The target is an ACB domain-containing protein from Chrysomelidae, possibly a single domain of it.

Target sequence: MLFMGVYYQSEQEKKFKTACETARKLSKRTPNNEVIELYSLYKQATVGNINVAKPADEFARKKWEAWHSKRGVTVNKAKEQYVAKVKYLSGVYT

Starting nanobody, numbered sequentially along the chain: QVQLVESGGGLVQAGGSLRLSCAASGSINSYNVMGWYRQAPGKQRELVATITNDGSTKYADSVKGRFTISRDNAKNTVYLQMNSLKPEDTAVYYCRHGLITFDGEADYWGQGTQVTVSS

Computed backbone of the complex, before any changes:
């Protein structure tokens, strides 16, 4: 059973990478809040918890707040949530 | 690559008007914020106005009531209508286009256009 955890993470990584490719093809009609949600999950999934101070610049702060909203979500859970969200959106906003 | 093309700057008498335009090349499926910043010689660059792709706006206090930001999403273009211009509005005006995408982010700046308001 030593390799079951490694096998699961390998399959999860493949699903996550496939979801990233699918996300690049999502419709222009995808609502702003869903774009921001995917971005926040992507940052949490690829970097982990936010590791920079809150910036003063308005646009930088928008990006920071999105990522910060996922603080504490594990990398594996963020990948799972990203995959699920992309699947949902690709079905609704084609 | 997004490229920003600014136009509309120039010399104008105090009390006059100018309209700045900034067209972004390329089509982007993203949350985006377009806007204008300005920098006078020896001063720090400051926010003038921003507008999101869904139309939400923000203005610096110093320009409220005189400047209006708008955008044409079909042309991917942002405009700044500047009325009741004052000598203190003299600066290089920079267009900015910030993006949040499904798996990334980007932040583009124009080269700037000079606005000079004479008394």

None of these binders was made or tested, so every structure and outcome is a computed prediction.

Lys58Arg + Gly98Ala reduces predicted binding relative to the starting design. In CDR2, arginine keeps lysine's salt bridge and packing with target Glu58. In CDR3, alanine rests against target Phe59, which glycine only grazed. These contacts do not explain the decline, and neither mutation is kept.

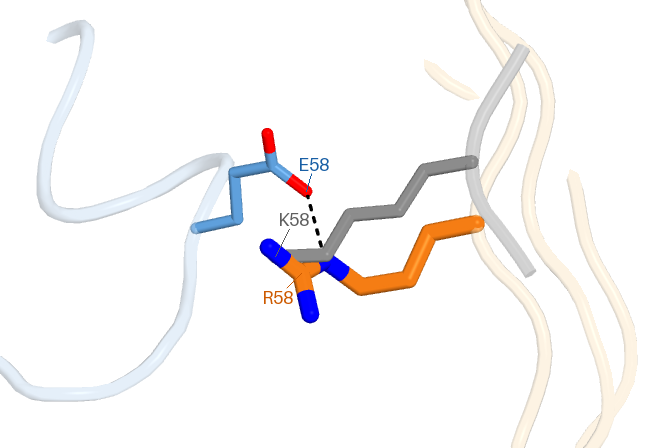
Lys58Arg beside target Glu58, with the old side chain gray, the new one orange and target residues blue. Each close-up shows one of several predicted models, with close polar atoms joined by dashes; the text counts only contacts that most of the models share.

With Phe102Trp, predicted binding is reduced. This CDR3 phenylalanine sits among target Ala23, Leu26, Val35 and Leu38, with a backbone hydrogen bond to target Tyr82. Tryptophan loses that bond and shifts toward target Cys20, Arg24 and Tyr42. Binder Tyr37 gains a hydrogen bond to target Asp57, but CDR2 loses its bonds to target Asn32, suggesting that the larger ring displaces the nanobody. Phenylalanine stays.

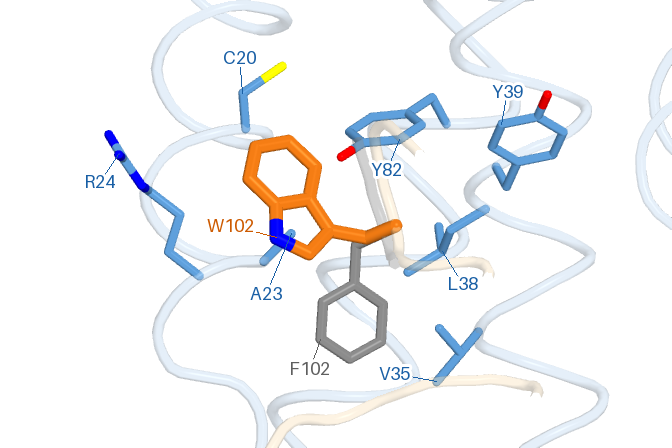
Phe102Trp among target Cys20, Ala23, Arg24, Val35, Leu38, Tyr39 and Tyr82.

Val33His + Phe102Leu greatly reduces predicted binding and is discarded. No reliable complex emerges, so the new contacts are unknown. Histidine puts a polar ring where CDR1's valine met target Phe59, and leucine removes the aromatic ring from position 102. Either could be responsible.

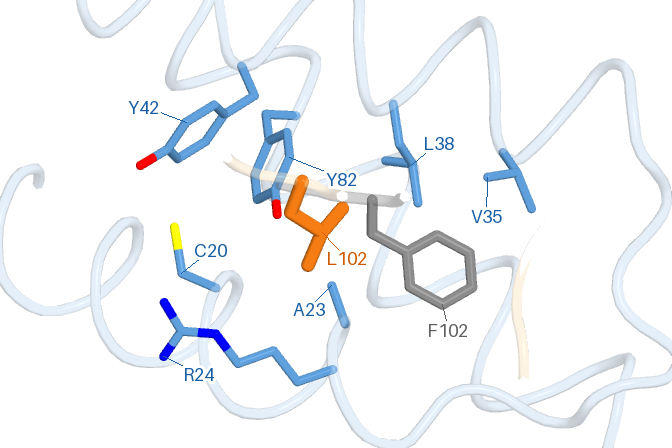
Phe102Leu with target Cys20, Ala23, Arg24, Val35, Leu38, Tyr42 and Tyr82.

Leu99Ile improves predicted binding and becomes the best design so far. Both side chains only brush target Phe59, so direct contact does not account for the gain. Isoleucine branches closer to the backbone and may help hold CDR3 in a suitable shape.

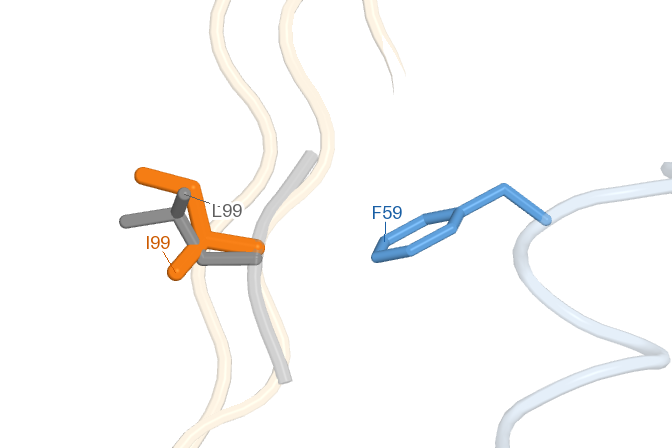
Leu99Ile near target Phe59.

Predicted binding is greatly reduced by Asp107Glu, which is dropped. The CDR3 aspartate lies against target Phe59, whereas glutamate finds no stable partner. New contacts from binder Tyr37 to target Asp57 and binder Arg96 to target Phe59 do not compensate. Since the charge is the same, side-chain length probably matters here.

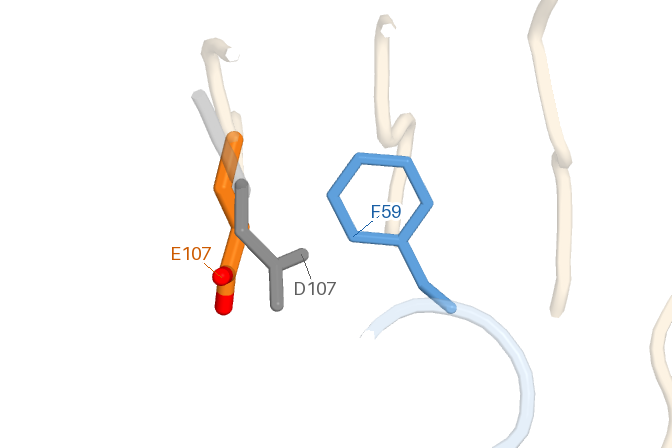
Asp107Glu near target Phe59.

Ser30Gly + Glu105Ser improves predicted binding, and both are carried forward. CDR1 position 30 hardly reaches the target either way. In CDR3, glutamate had a hydrogen bond to target Tyr39 and a salt bridge to target Lys63; serine gives these up but hydrogen-bonds to the same lysine. Binder Asn29 also loses its bond to the backbone of target Leu26. The lost interactions do not explain a gain, and neither mutation can be credited alone.

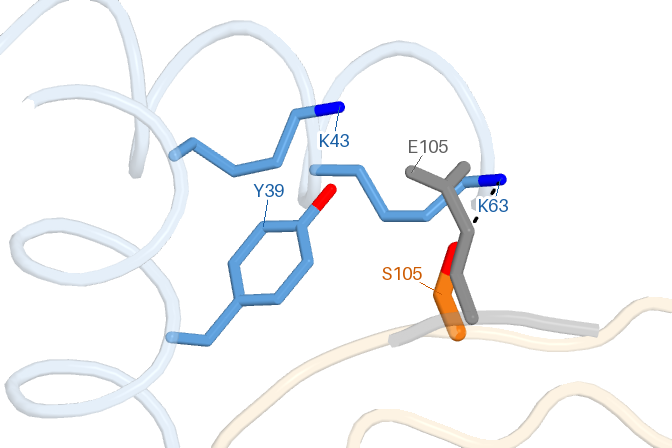
Glu105Ser with target Tyr39, Lys43 and Lys63.

Phe102Gln leaves predicted binding essentially unchanged and is not adopted. In the best design so far, phenylalanine contacts target Ala23 and Leu38. Glutamine keeps both, reaches target Arg24 and restores the backbone hydrogen bond to target Tyr82. An aromatic ring appears dispensable, perhaps because these additions offset the lost hydrophobic surface.

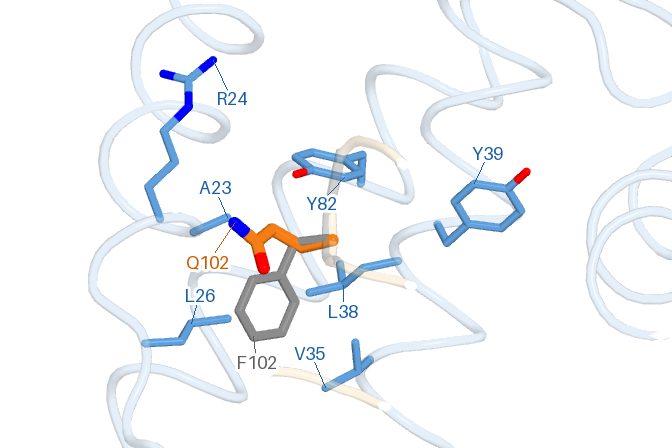
Phe102Gln among target Ala23, Arg24, Leu26, Val35, Leu38, Tyr39 and Tyr82.

For Thr101Tyr, predicted binding is reduced, so threonine remains. Both residues merely skim target Val35 and Tyr39 from CDR3, and the ring finds no new packing. Binder Ser27 gains a hydrogen bond to target Lys28, leaving the decline without a clear cause in the contacts.

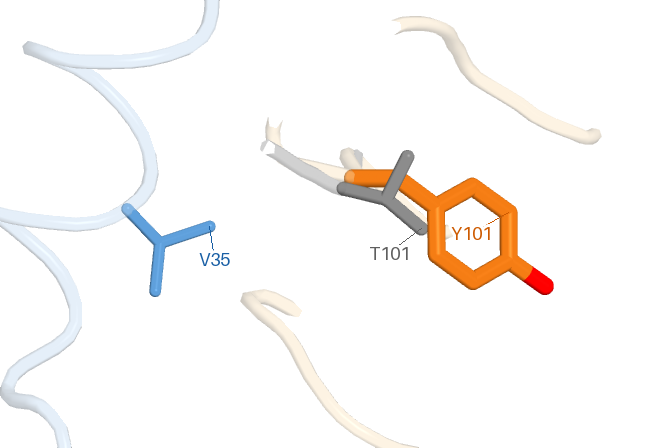
Thr101Tyr near target Val35.

Tyr31Trp + Ile99Leu reduces predicted binding and is set aside. In CDR1, tryptophan retains tyrosine's contacts with target Asn32, Ile36 and Lys62 and adds target Phe59, while binder Lys58 stops packing against target Glu58. Leucine at 99 again scarcely meets the target, but it reverses an earlier gain, so tryptophan need not be the cause.

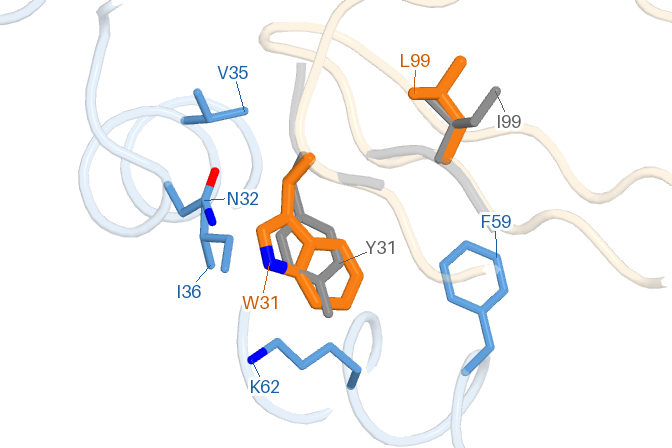
Tyr31Trp + Ile99Leu with target Asn32, Val35, Ile36, Phe59 and Lys62.

With Ile99Ala + Ile100Trp, predicted binding is greatly reduced, and the pair is rejected. The model yields no dependable binding arrangement. Binder Ile100 had nestled among target Tyr39, Phe59, Lys62 and Lys63, where tryptophan may be too bulky. Alanine at 99 could also loosen CDR3.

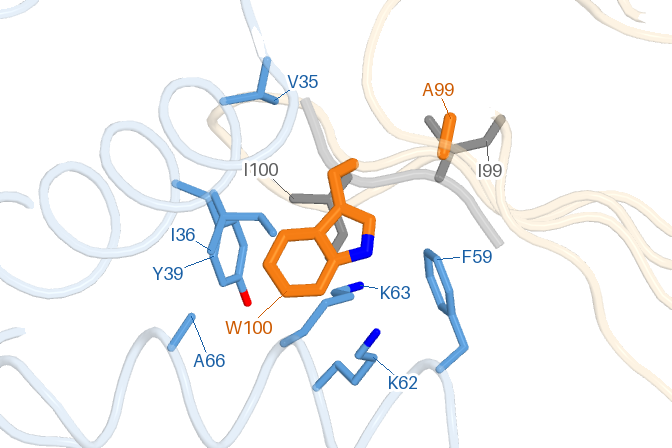
Ile99Ala + Ile100Trp with target Val35, Ile36, Tyr39, Phe59, Lys62, Lys63 and Ala66.

Asn53Leu + Ser105Gln greatly reduces predicted binding, and neither is retained. Glutamine preserves serine's hydrogen bond and packing with target Lys63. Leucine in CDR2 touches target Asn32 but cannot replace asparagine's hydrogen bond to it. Binder Asp54 loses its bond to that residue too, and binder Asp107 leaves target Phe59, suggesting a disturbance that spreads across the interface.

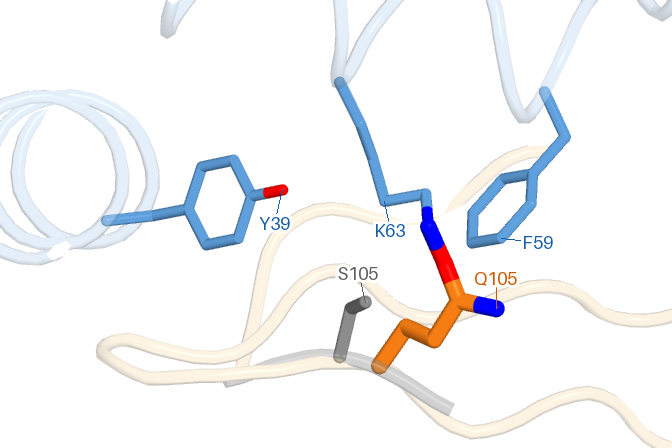
Ser105Gln with target Tyr39, Phe59 and Lys63.

Predicted binding is reduced with Asn53Leu + Gly104Ser, which is also dropped. Both CDR2 hydrogen bonds to target Asn32 disappear again, as does binder Asp107's contact with target Phe59. Serine in CDR3, like glycine, only grazes target Tyr39, although binder Phe102 gains a backbone-to-backbone bond with that tyrosine. The repeated losses implicate the shared leucine, though it is never tried alone.

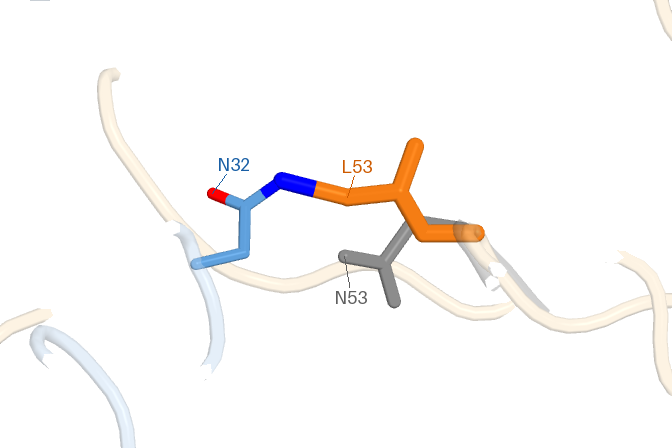
Asn53Leu beside target Asn32, with the old binder laid onto the new pose.

Ile100Tyr greatly reduces predicted binding, so isoleucine stays. This single mutation leaves no trustworthy complex. As with tryptophan, the likely problem is that a large, rigid ring cannot fit where isoleucine sits between target Tyr39, Phe59, Lys62 and Lys63.

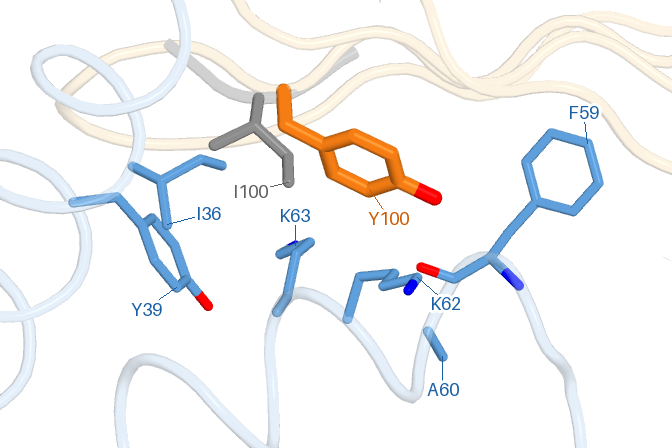
Ile100Tyr among target Ile36, Tyr39, Phe59, Ala60, Lys62 and Lys63.

Under Asp54Leu + Lys58Arg, predicted binding is greatly reduced, and the variant is discarded. Leucine forfeits aspartate's hydrogen bond to target Asn32 and makes little contact in its place. Arginine again keeps the salt bridge to target Glu58. A hydrophobic residue may suit this polar CDR2 site poorly, but arginine has now appeared in two unfavorable variants and could contribute.

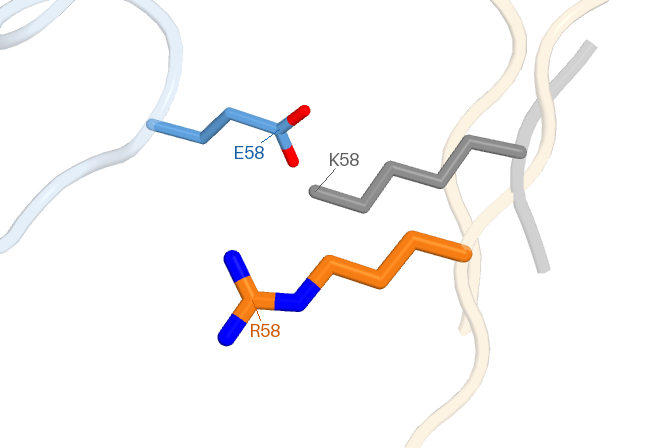
Lys58Arg beside target Glu58.

Arg96Leu + Phe102Tyr greatly reduces predicted binding and is not kept. At the base of CDR3, leucine still meets target Phe59 but loses the salt bridge to target Asp57. Tyrosine matches phenylalanine's contacts with target Ala23 and Leu38. Target Lys63 trades its hydrogen bond with binder Ser105 for a salt bridge with binder Asp107. Losing arginine's charge is a plausible cause, though the added hydroxyl is not ruled out.

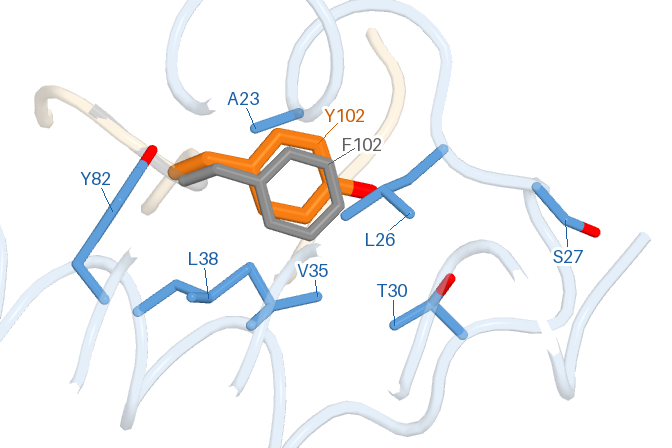
Phe102Tyr among target Ala23, Leu26, Ser27, Thr30, Val35, Leu38 and Tyr82.

With Phe102Leu + Gly104Asn, predicted binding is greatly reduced, and both are dropped. Leucine keeps target Ala23 and Leu38, adds target Leu26 and Val35, and makes the backbone bond to target Tyr82. Asparagine, like glycine, hardly touches target Tyr39. The contacts offer no explanation; CDR3 may depend on glycine's flexibility at 104, or leucine may fit less well than it appears.

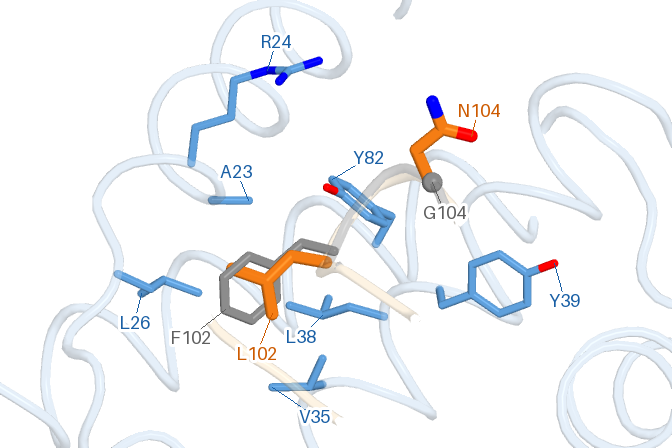
Phe102Leu + Gly104Asn with target Ala23, Arg24, Leu26, Val35, Leu38, Tyr39 and Tyr82.

Asn29Ser + Val33Leu improves predicted binding, giving a new best design so far. Both lie in CDR1. Serine largely withdraws from target Lys28, while leucine keeps valine's contact with target Phe59 and extends to target Glu58, which binder Lys58 no longer packs against. The longer hydrophobic side chain may fill this space better, but the two effects are not separated.

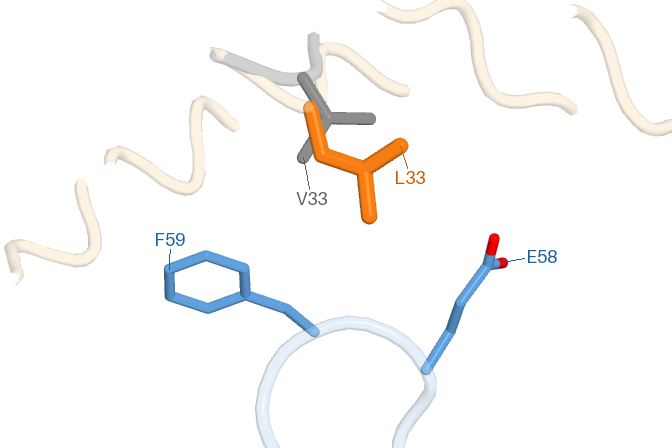
Val33Leu with target Glu58 and Phe59.

Predicted binding is greatly reduced by Tyr31Leu + Arg96Val, so the pair is abandoned. No convincing complex forms. The mutations remove both the ring lying against target Asn32, Ile36 and Lys62 and the charge paired with target Asp57. This echoes the earlier replacement of binder Arg96, without isolating it.

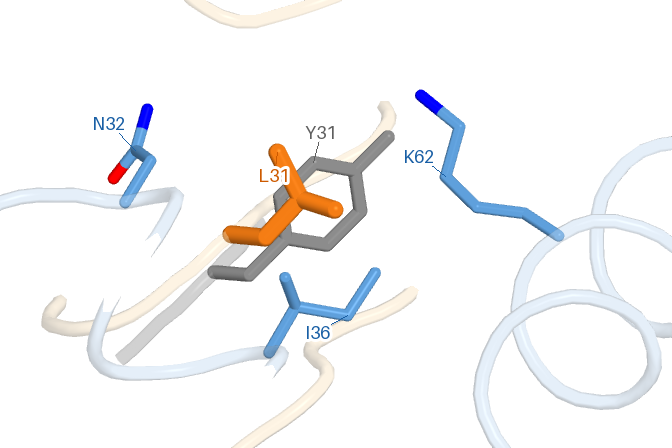
Tyr31Leu with target Asn32, Ile36 and Lys62.

Tyr31Phe + Asp54Asn leaves predicted binding about unchanged and is not carried forward. Phenylalanine reproduces tyrosine's packing with target Asn32, Ile36 and Lys62, suggesting that the hydroxyl is optional. Asparagine loses the hydrogen bond to target Asn32, so that bond alone probably does not explain the earlier decline with leucine at 54.

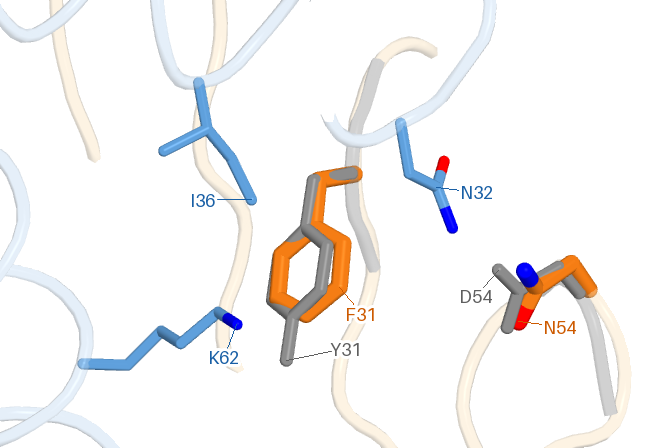
Tyr31Phe + Asp54Asn with target Asn32, Ile36 and Lys62.

The overall best design carries Asn29Ser + Ser30Gly + Val33Leu + Leu99Ile + Glu105Ser. Its predicted binding is greatly improved over the start, and its interface is modelled with confidence.

Final sequence: QVQLVESGGGLVQAGGSLRLSCAASGSISGYNLMGWYRQAPGKQRELVATITNDGSTKYADSVKGRFTISRDNAKNTVYLQMNSLKPEDTAVYYCRHGIITFDGSADYWGQGTQVTVSS

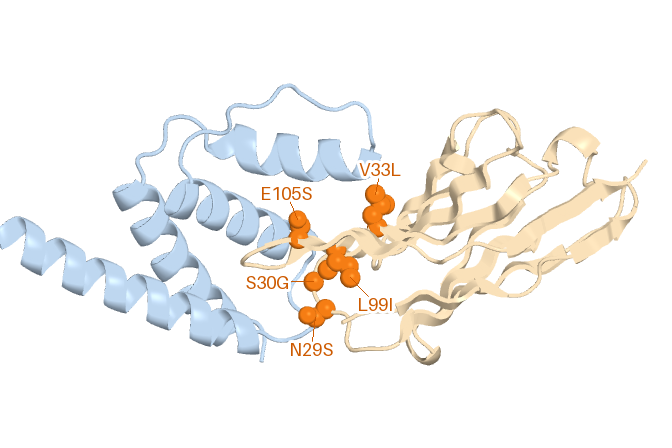
The final complex, with the target pale blue, the binder pale orange and side chains that differ from the start as orange spheres.

On this mostly helical surface, the predictions favor closely fitted side chains over added bulk. Binder Ile100 sits among target Ile36, Tyr39, Phe59 and Lys63, and aromatic replacements are best avoided. Binder position 102, against target Ala23, Arg24 and Leu38, accepts phenylalanine or glutamine, while tryptophan is disfavored. In CDR1, the favored designs place tyrosine or phenylalanine at 31 against target Ile36 and Lys62, and leucine at 33 against target Glu58 and Phe59.

Around this packing, the predictions favor keeping binder Arg96 paired with target Asp57, the short Asp107 against target Phe59, and Ser105 bonded to target Lys63. Binder Asp103 bridges to target Arg24 but is never varied. Facing target Asn32, binder positions 53 and 54 appear to need polar residues, since every variant with leucine there fares worse. Ile99, Thr101 and Gly104 in the binder's CDR3 are also worth keeping despite their minimal contact with the target, possibly because they shape the loop.